# Fitting a nanobody to the charged helices of HPr

How does a binder grip a surface that mixes opposite charges with nonpolar patches? Charges need partners to repay the cost of shedding water, while nonpolar groups need a close fit. HPr, a bacterial phosphocarrier protein, poses both problems: one helix offers basic residues and a histidine, and another carries a row of glutamates.

Target sequence: MVSRIIEITNKSGLHVRPAARLSKAAEHCSSKVEIVYEGTVINAKSLLNIVSKAIAKGTEVELRCTGTNEEEDLEYMAEAFQNLE

Starting nanobody: QVQLQESGGGLVQAGGSLRLSCAASRSSSVFYRMNWYRQPPGMQRELVATIRSKRNINYADSVKGRFTISRDRARNTVYLQMNSLKPEDTGVYYCNAHVLNLDTGEYEDYWGQGTQVTVSS

Modelled complex:
């Protein structure tokens, strides 16, 4: 398992559209992709799980990747967070 | 969609160095893999270098030890540092990217227009 702290910088936060983009990126990862927020582990491959937490701009979350390609998937997902809007 | 723009080509004497840059436009996309190709005069385009991550980089045998690919994610730019250039390195160098479109969920393939590198003896 590898992880990185990510600040949510896009204007809308993880609203429906940014969350959909994020879950699409996660679906293309072979790793398990999780977002940790306020002690809750969110499945990043689930749009509904992401949206349900209403994570706002300026929030810090932990991005976790677990799997054979976890280091590559972590870099890939970090880039996805920069391209949500 | 995504636009790729190469720069840094030119005329250089054998033994010299050049640094190529490929700037990518930002969009709702993730750059999965970025490549440099070259097309020598009268020949088919050939792969020179591939980068997926800092730990997943590959080179053609003909350029190993002389060329270095790197990526600046903040500037959305990939570089090719070319040292110890030889006349056989002459050709048009193309940037290529395999990109995930975050709106469609589909992979797409984009090419730059190319930059000429000429190595004289």
């Amino acid at each position: 398992m590898v992880s990185r702290i990510i600040e949510i910088t896009n204007k809308s936060g993880l609203h429906v559209r940014p969350a959909a983009r994020l879950s699409k990126a996660a679906e293309h990862c072979s790793s398990k992709v999780e977002i940790v927020y306020e002690g809750t582990v969110i499945n990043a491959k689930s749009l509904l799980n992401i949206v349900s937490k209403a994570i706002a701009k300026g929030t810090e979350v932990e991005l976790r990747c677990t799997g054979t390609n976890e280091e590559e998937d972590l870099e890939y997902m970090a880039e996805a967070f920069q391209n949500l809007e | 969609q995504v636009q790729l723009q190469e720069s840094g080509g030119g005329l250089v004497q054998a033994g010299g160095s050049l640094r190529l840059s490929c700037a990518a436009s930002r969009s709702s996309s993730v750059f999965y893999r970025m490549n440099w190709y070259r097309q020598p005069p009268g020949m088919q385009r050939e792969l020179v270098a591939t980068i997926r991550s800092k730990r997943n980089i590959n080179y053609a045998d003909s350029v190993k030890g002389r060329f270095t690919i790197s990526r600046d994610r903040a500037r959305n730019t990939v570089y090719l540092q070319m040292n110890s250039l030889k006349p056989e390195d002459t050709g048009v160098y193309y940037c290529n990217a395999h990109v995930l479109n975050l709106d469609t969920g589909e992979y797409e393939d984009y090419w730059g227009q190319g930059t000429q590198v000429t190595v004289s003896s």

Residues are numbered sequentially along each chain, not by an antibody scheme. All structures and binding changes here are computational predictions, not observations. Each mutant is made from the current lead, the best design so far, and compared with it.

## Around HPr's Arg21

What happens to predicted affinity when Ser28Phe is introduced into the binder's CDR1 loop?

Result: It falls. Serine hydrogen-bonds to HPr's Arg21, and phenylalanine replaces that hydroxyl with a bulky ring. The mutant cannot be placed reliably, so poor fit is only an inference.

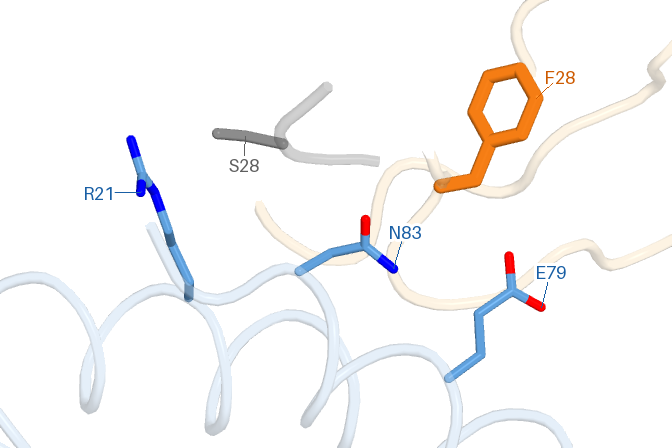
Ser28Phe overlaid on the earlier pose near HPr's Arg21, with the old side chain gray, the new one orange and target residues blue. The close-ups each come from a single predicted structure, whose polar contacts are dashed; the text follows the consensus of the predictions, so the two can differ.

Is Leu100Pro + Leu102Ile, in CDR3, harmful or helpful to the modelled complex?

Result: Harmful. Leu100 rests against HPr's Ala25, His28 and Tyr76, and Leu102 against its Arg21, Ala25 and Asn83. The mutant's pose is uncertain. Proline restricts the backbone and isoleucine branches closer to it, so either could spoil this packing.

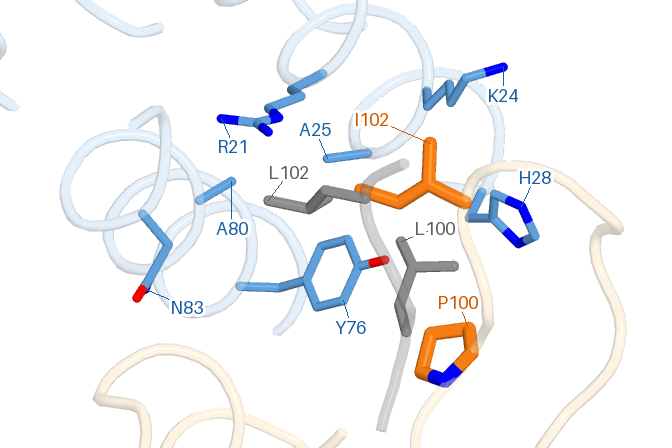
Leu100Pro + Leu102Ile overlaid on the earlier pose near HPr's Ala25, His28 and Tyr76.

## The glutamate row

How does Arg55Lys, in CDR2, stack up against the current lead on predicted binding?

Result: Roughly level. Both side chains touch HPr's Glu71 and form a salt bridge with it, so either positive group seems to serve. The lead keeps arginine.

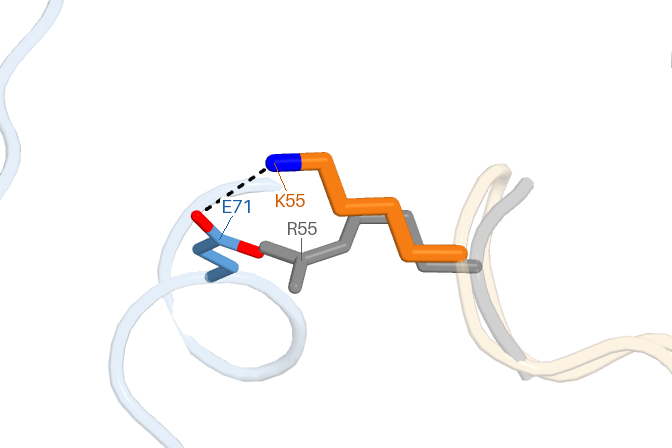
Arg55Lys beside HPr's Glu71.

Is the CDR1 mutant Ser29Thr + Phe31Ile predicted to bind more tightly or more loosely?

Result: More tightly, and it becomes the current lead. Before and after, position 29 makes a backbone hydrogen bond to HPr's Asn83, and position 31 one to its Glu79. These unchanged contacts do not explain the gain. Both new side chains are β-branched, forking next to the backbone, which might steady the loop.

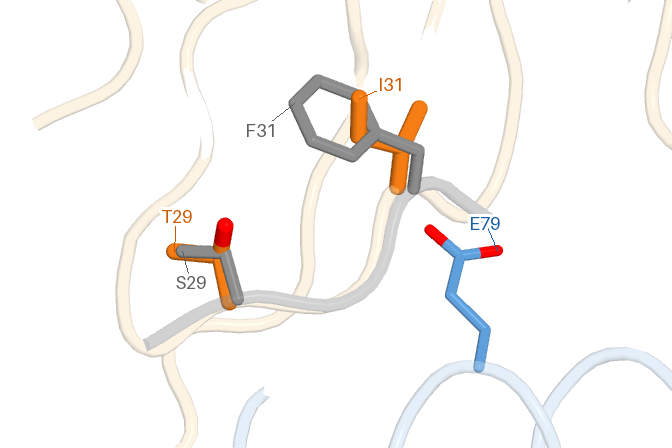
Ser29Thr + Phe31Ile near HPr's Glu79.

Would you estimate that Arg55Gly strengthens, weakens or preserves binding?

Result: Weakens it greatly, by this estimate. Glycine cannot make the salt bridge to HPr's Glu71, and no dependable pose emerges. Since lysine is tolerated, positive charge is probably what this position supplies.

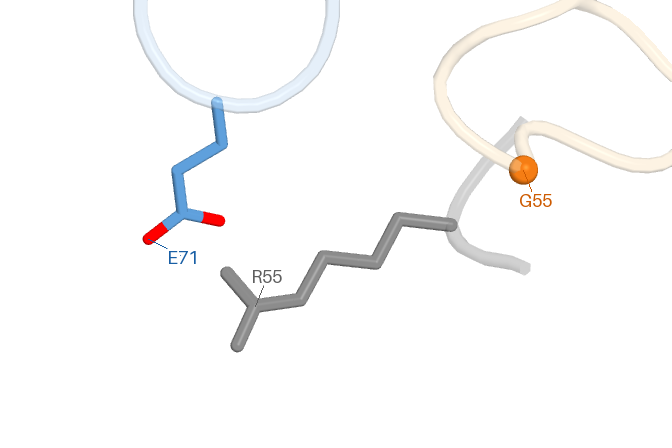
Arg55Gly overlaid on the earlier pose beside HPr's Glu71.

## CDR3 and the glutamate-facing loops

What happens to computed affinity with Leu100Phe + Gly105Val in CDR3?

Result: It falls sharply. In the lead, Leu100 lies against HPr's His28, and the backbone of Gly105 hydrogen-bonds to that same residue. The mutant's placement is unclear. Added bulk at either position could crowd the histidine.

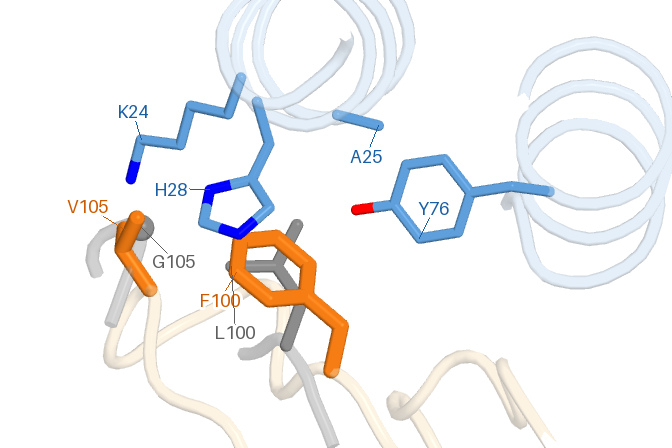
Leu100Phe + Gly105Val near HPr's His28 and Tyr76.

Is Gly105Asn + Tyr107Phe, also in CDR3, expected to harm or help the complex?

Result: Harm it. Like Gly105, the binder's Tyr107 hydrogen-bonds to HPr's His28, and it packs there too. Phenylalanine lacks the hydroxyl, while asparagine may disturb a backbone shape that suits glycine. With no trustworthy pose, both explanations stay open.

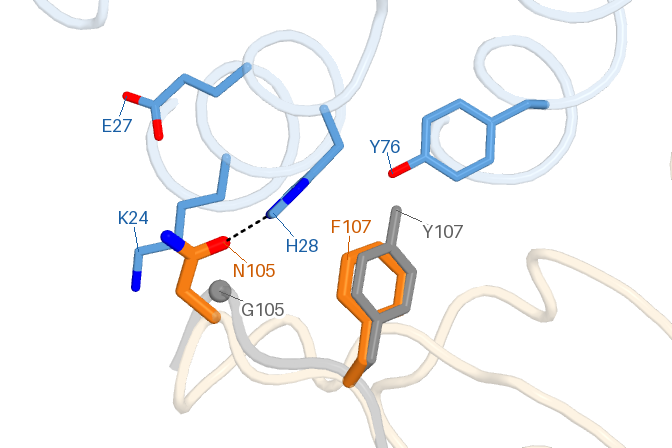
Gly105Asn + Tyr107Phe near HPr's Lys24 and His28.

How does Ile31His + Ser53Lys, spanning CDR1 and CDR2, compare with the lead on modelled binding?

Result: Far behind. Ile31 bonds through its backbone to HPr's Glu79, while Ser53 nestles against and hydrogen-bonds to its Glu72. The mutant has no well-defined pose. Lysine looks attractive beside a glutamate but may be too long here, or histidine may unsettle CDR1.

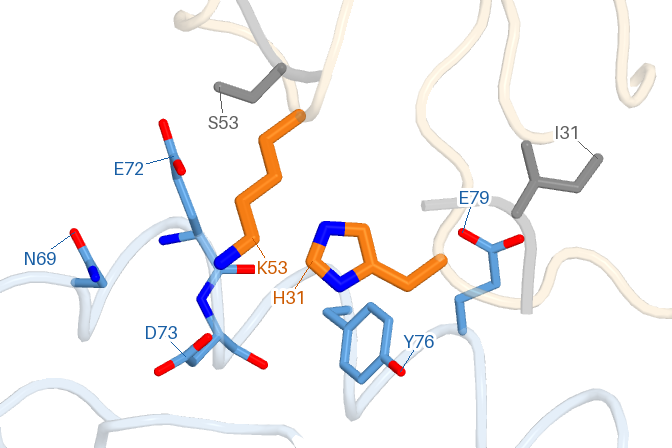
Ile31His + Ser53Lys overlaid on the earlier pose near HPr's Glu72 and Glu79.

Is Tyr32Phe + Gly105Asn, in CDR1 and CDR3, a tighter or a looser binder in the prediction?

Result: Much looser. Tyr32 only grazes HPr's Tyr76, whereas Gly105 bonds to its His28, and the new arrangement is unresolved. Both mutants carrying Gly105Asn lose ground, which casts suspicion on that change without isolating it.

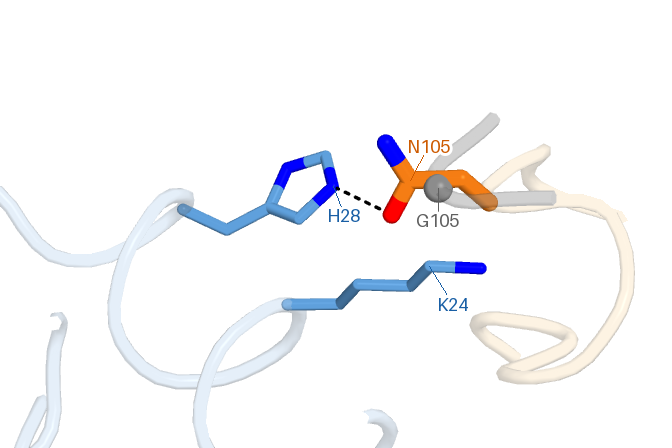
Gly105Asn near HPr's Lys24 and His28.

What is your estimate for Arg52Asn + Ser53Asn in CDR2: stronger, weaker or preserved binding?

Result: Much weaker, as computed. Arg52 forms salt bridges with HPr's Glu72 and Asp73, and Ser53 hydrogen-bonds to the same glutamate. No reliable pose is found. Asparagine can donate hydrogen bonds, but it probably cannot replace a positive charge beside two carboxylates.

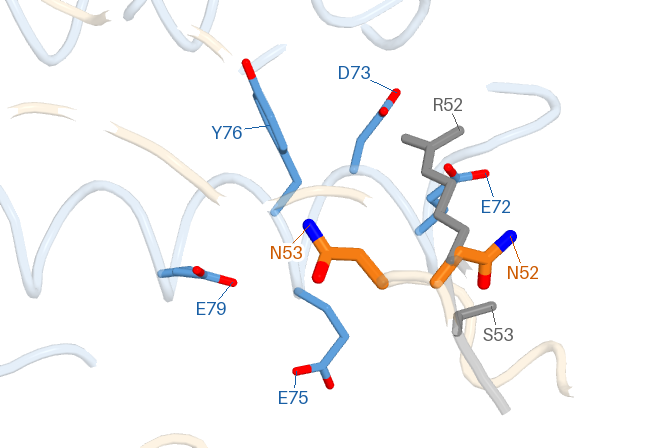
Arg52Asn + Ser53Asn near HPr's Glu72 and Asp73.

## Arg21 and the target's C-terminus

What does Ser28Val, in CDR1, do to predicted affinity?

Result: It rises, and this mutant becomes the current lead. Serine's hydrogen bond to HPr's Arg21 gives way to packing against both Arg21 and Glu85. Charged side chains have nonpolar stems, and compact valine may fit against them where phenylalanine does not.

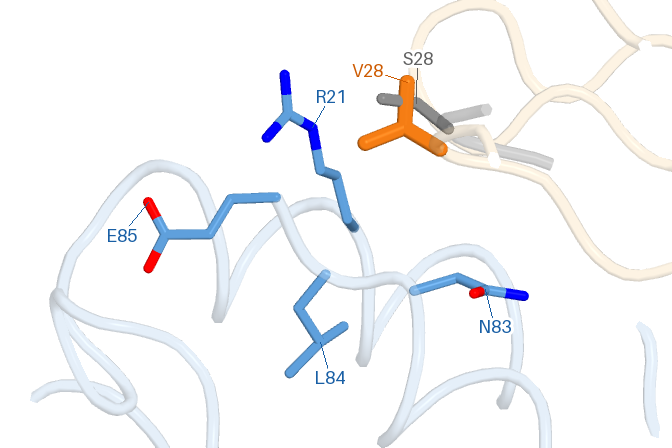
Ser28Val near HPr's Arg21 and Glu85.

Is Arg52Tyr + Asp103Tyr, in CDR2 and CDR3, harmful or helpful in the model?

Result: Very harmful. Arg52 pairs with HPr's Glu72, and Asp103 with its Arg17 and Arg21. Neutral tyrosines can form none of these salt bridges, which plausibly explains why the mutant finds no convincing pose.

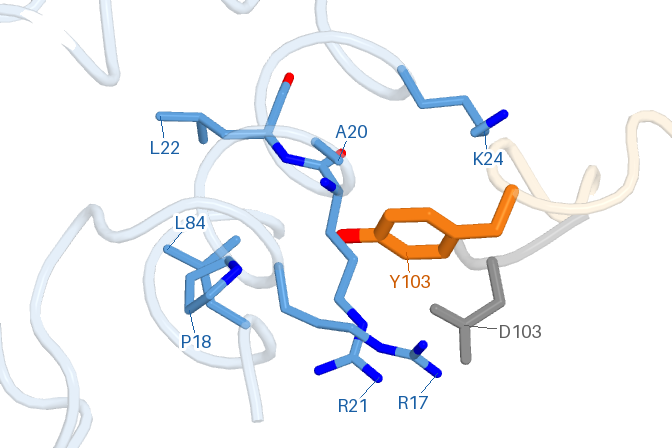
Asp103Tyr overlaid on the earlier pose near HPr's Arg17 and Arg21.

Where does the CDR1 mutant Val28Tyr + Val30Ile stand against the lead on predicted binding?

Result: Behind it. Tyr28 keeps the contacts with HPr's Arg21 and Glu85 and adds Leu84. Ile30, like valine, sits against the target's Tyr76, Glu79 and Ala80, and the binder's Tyr32 now packs against Tyr76 too. The extra contacts do not explain a loss, though the larger side chains may strain the fit.

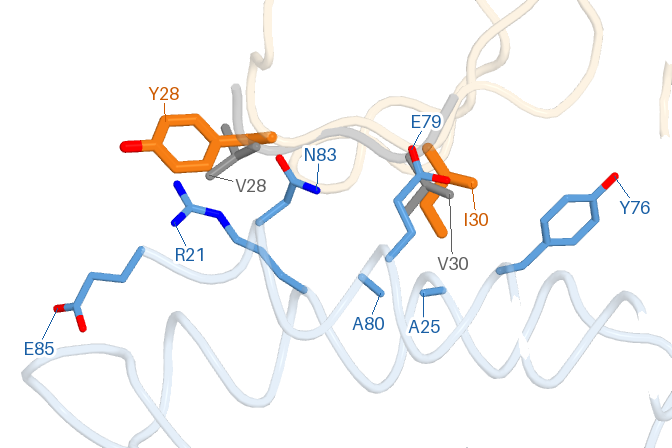
Val28Tyr + Val30Ile near HPr's Arg21, Tyr76 and Glu85.

## The loops across both helices

Is Met34Phe + Arg52Lys, in CDR1 and CDR2, expected to bind more tightly or more loosely?

Result: More tightly, and both changes enter the current lead. Lysine retains the salt bridge to HPr's Glu72, and neither residue at 34 makes a lasting target contact. The gain is not evident from the contacts; it could come from lysine's geometry or from packing within the nanobody.

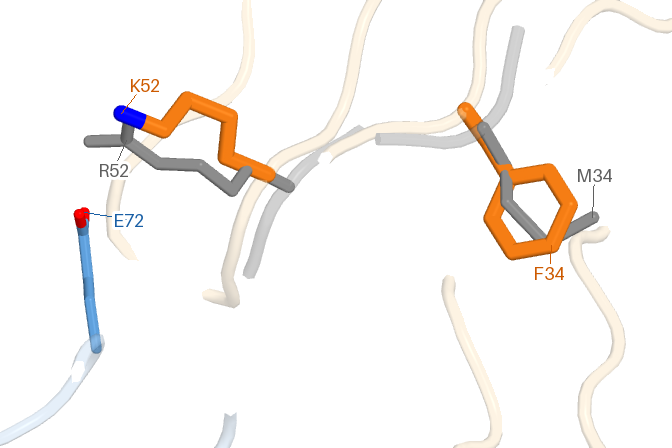
Met34Phe + Arg52Lys, with HPr's Glu72.

Would you expect Thr29Leu + Asp103Tyr, in CDR1 and CDR3, to strengthen, weaken or preserve binding?

Result: Weaken it greatly, according to the prediction. Thr29 makes a backbone hydrogen bond to HPr's Asn83, and Asp103 a salt bridge to its Arg21. The mutant's pose is in doubt. Losing aspartate again accompanies a large drop, although leucine may contribute.

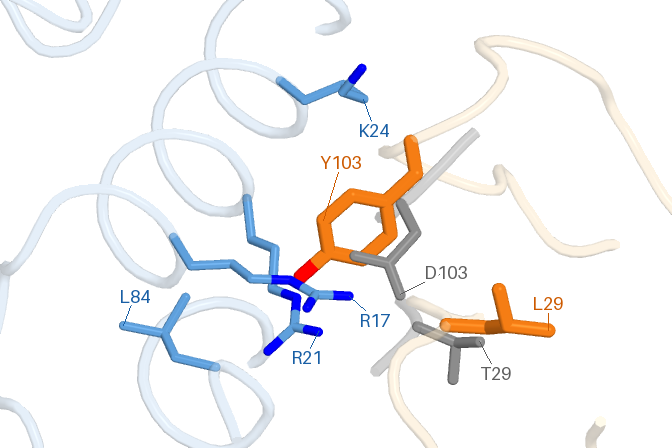
Thr29Leu + Asp103Tyr overlaid on the earlier pose near HPr's Arg17 and Arg21.

What happens to modelled affinity when CDR3 receives Leu100Tyr + Gly105Ser?

Result: It falls steeply. Leu100 contacts HPr's His28 and Tyr76, and Gly105 bonds to that histidine. The mutant cannot be positioned with confidence. Even small serine may be too much at 105, or the ring at 100 may not fit.

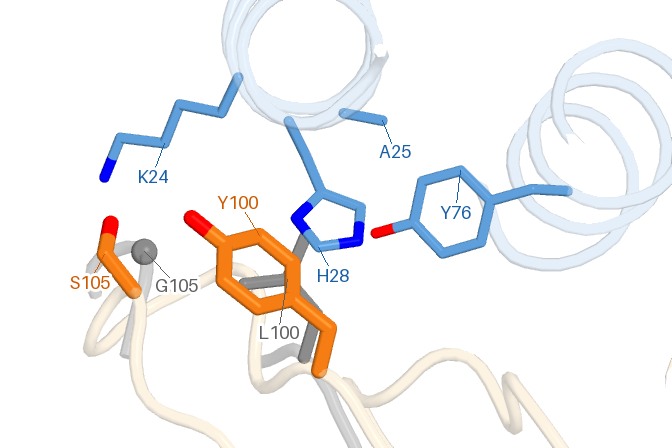
Leu100Tyr + Gly105Ser near HPr's His28 and Tyr76.

Is the CDR1 reversion Val28Ser predicted to be harmful or helpful?

Result: Harmful. Serine still touches HPr's Arg21 but loses its Glu85 contact, and the original hydrogen bond does not return. This single change supports the idea that valine's extra packing matters.

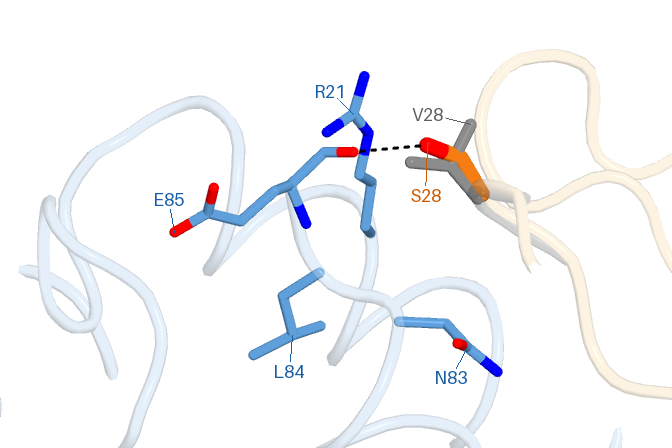
Val28Ser near HPr's Arg21 and Glu85.

How does Val30Tyr + Lys52Thr, in CDR1 and CDR2, stack up on computed binding?

Result: Far behind the lead. Val30 is tucked against HPr's Tyr76, Glu79 and Ala80, where tyrosine may lack room. Threonine cannot keep the salt bridge from Lys52 to the target's Glu72. Either could account for the lack of a credible pose.

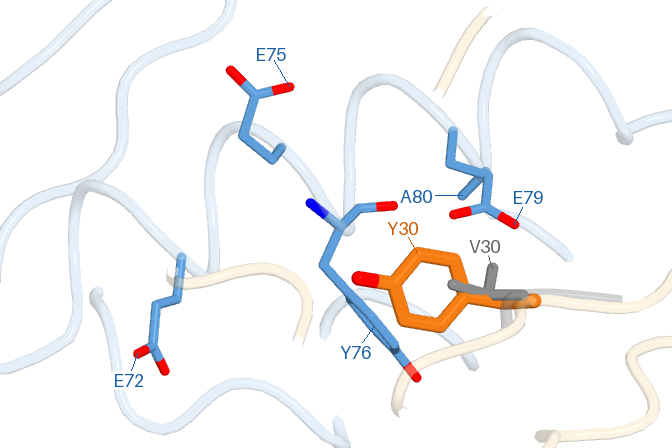
Val30Tyr overlaid on the earlier pose near HPr's Tyr76, Glu79 and Ala80.

Is Val28Thr + Arg55Lys, in CDR1 and CDR2, predicted to be a tighter or a looser binder?

Result: Tighter, and it becomes the current lead. Threonine, shaped like valine, still packs against HPr's Arg21 and Glu85, and lysine keeps the salt bridge to its Glu71. Threonine's hydroxyl may suit these polar surroundings. Arg55Lys alone is neutral in the starting design, but the contacts do not reveal which change helps here.

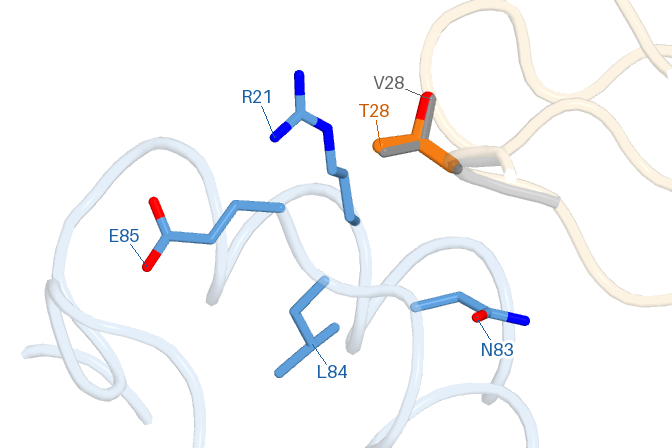
Val28Thr near HPr's Arg21 and Glu85.

## What this surface asks of a binder

The best design carries Ser28Thr + Ser29Thr + Phe31Ile + Met34Phe + Arg52Lys + Arg55Lys. It is predicted to bind far better than the starting nanobody, with a confidently modelled interface.

Final nanobody: QVQLQESGGGLVQAGGSLRLSCAASRSTTVIYRFNWYRQPPGMQRELVATIKSKKNINYADSVKGRFTISRDRARNTVYLQMNSLKPEDTGVYYCNAHVLNLDTGEYEDYWGQGTQVTVSS

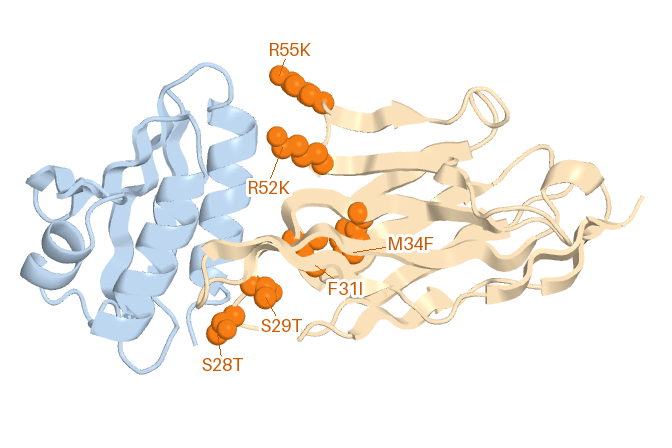
The final complex, with HPr pale blue, the nanobody pale orange and the side chains that differ from the start as orange spheres.

The predictions favor matched charges. Binder positions 52 and 55 want lysine or arginine facing HPr's Glu72 and Glu71, with small Ser53 alongside, and the binder's Asp103 answers the target's Arg21. The nanobody's framework residues Arg71 and Arg73, never varied here, pair with HPr's Glu79, and Arg73 also with its Glu75.

In CDR1, they favor compact, β-branched side chains: valine or threonine at 28 against HPr's Arg21 and Glu85, and valine at 30 against its Tyr76, Glu79 and Ala80. The binder's Thr29 and Ile31, favored as a pair, hold on through backbone hydrogen bonds.

In CDR3, they favor keeping Leu100 and Leu102 for packing, and Gly105 and Tyr107 for hydrogen bonds to HPr's His28, although these positions are only ever changed in pairs.

The changes to avoid, by these predictions, are neutralizing a salt-bridging residue, giving position 105 a side chain, and putting aromatic rings at 28, 30 or 100.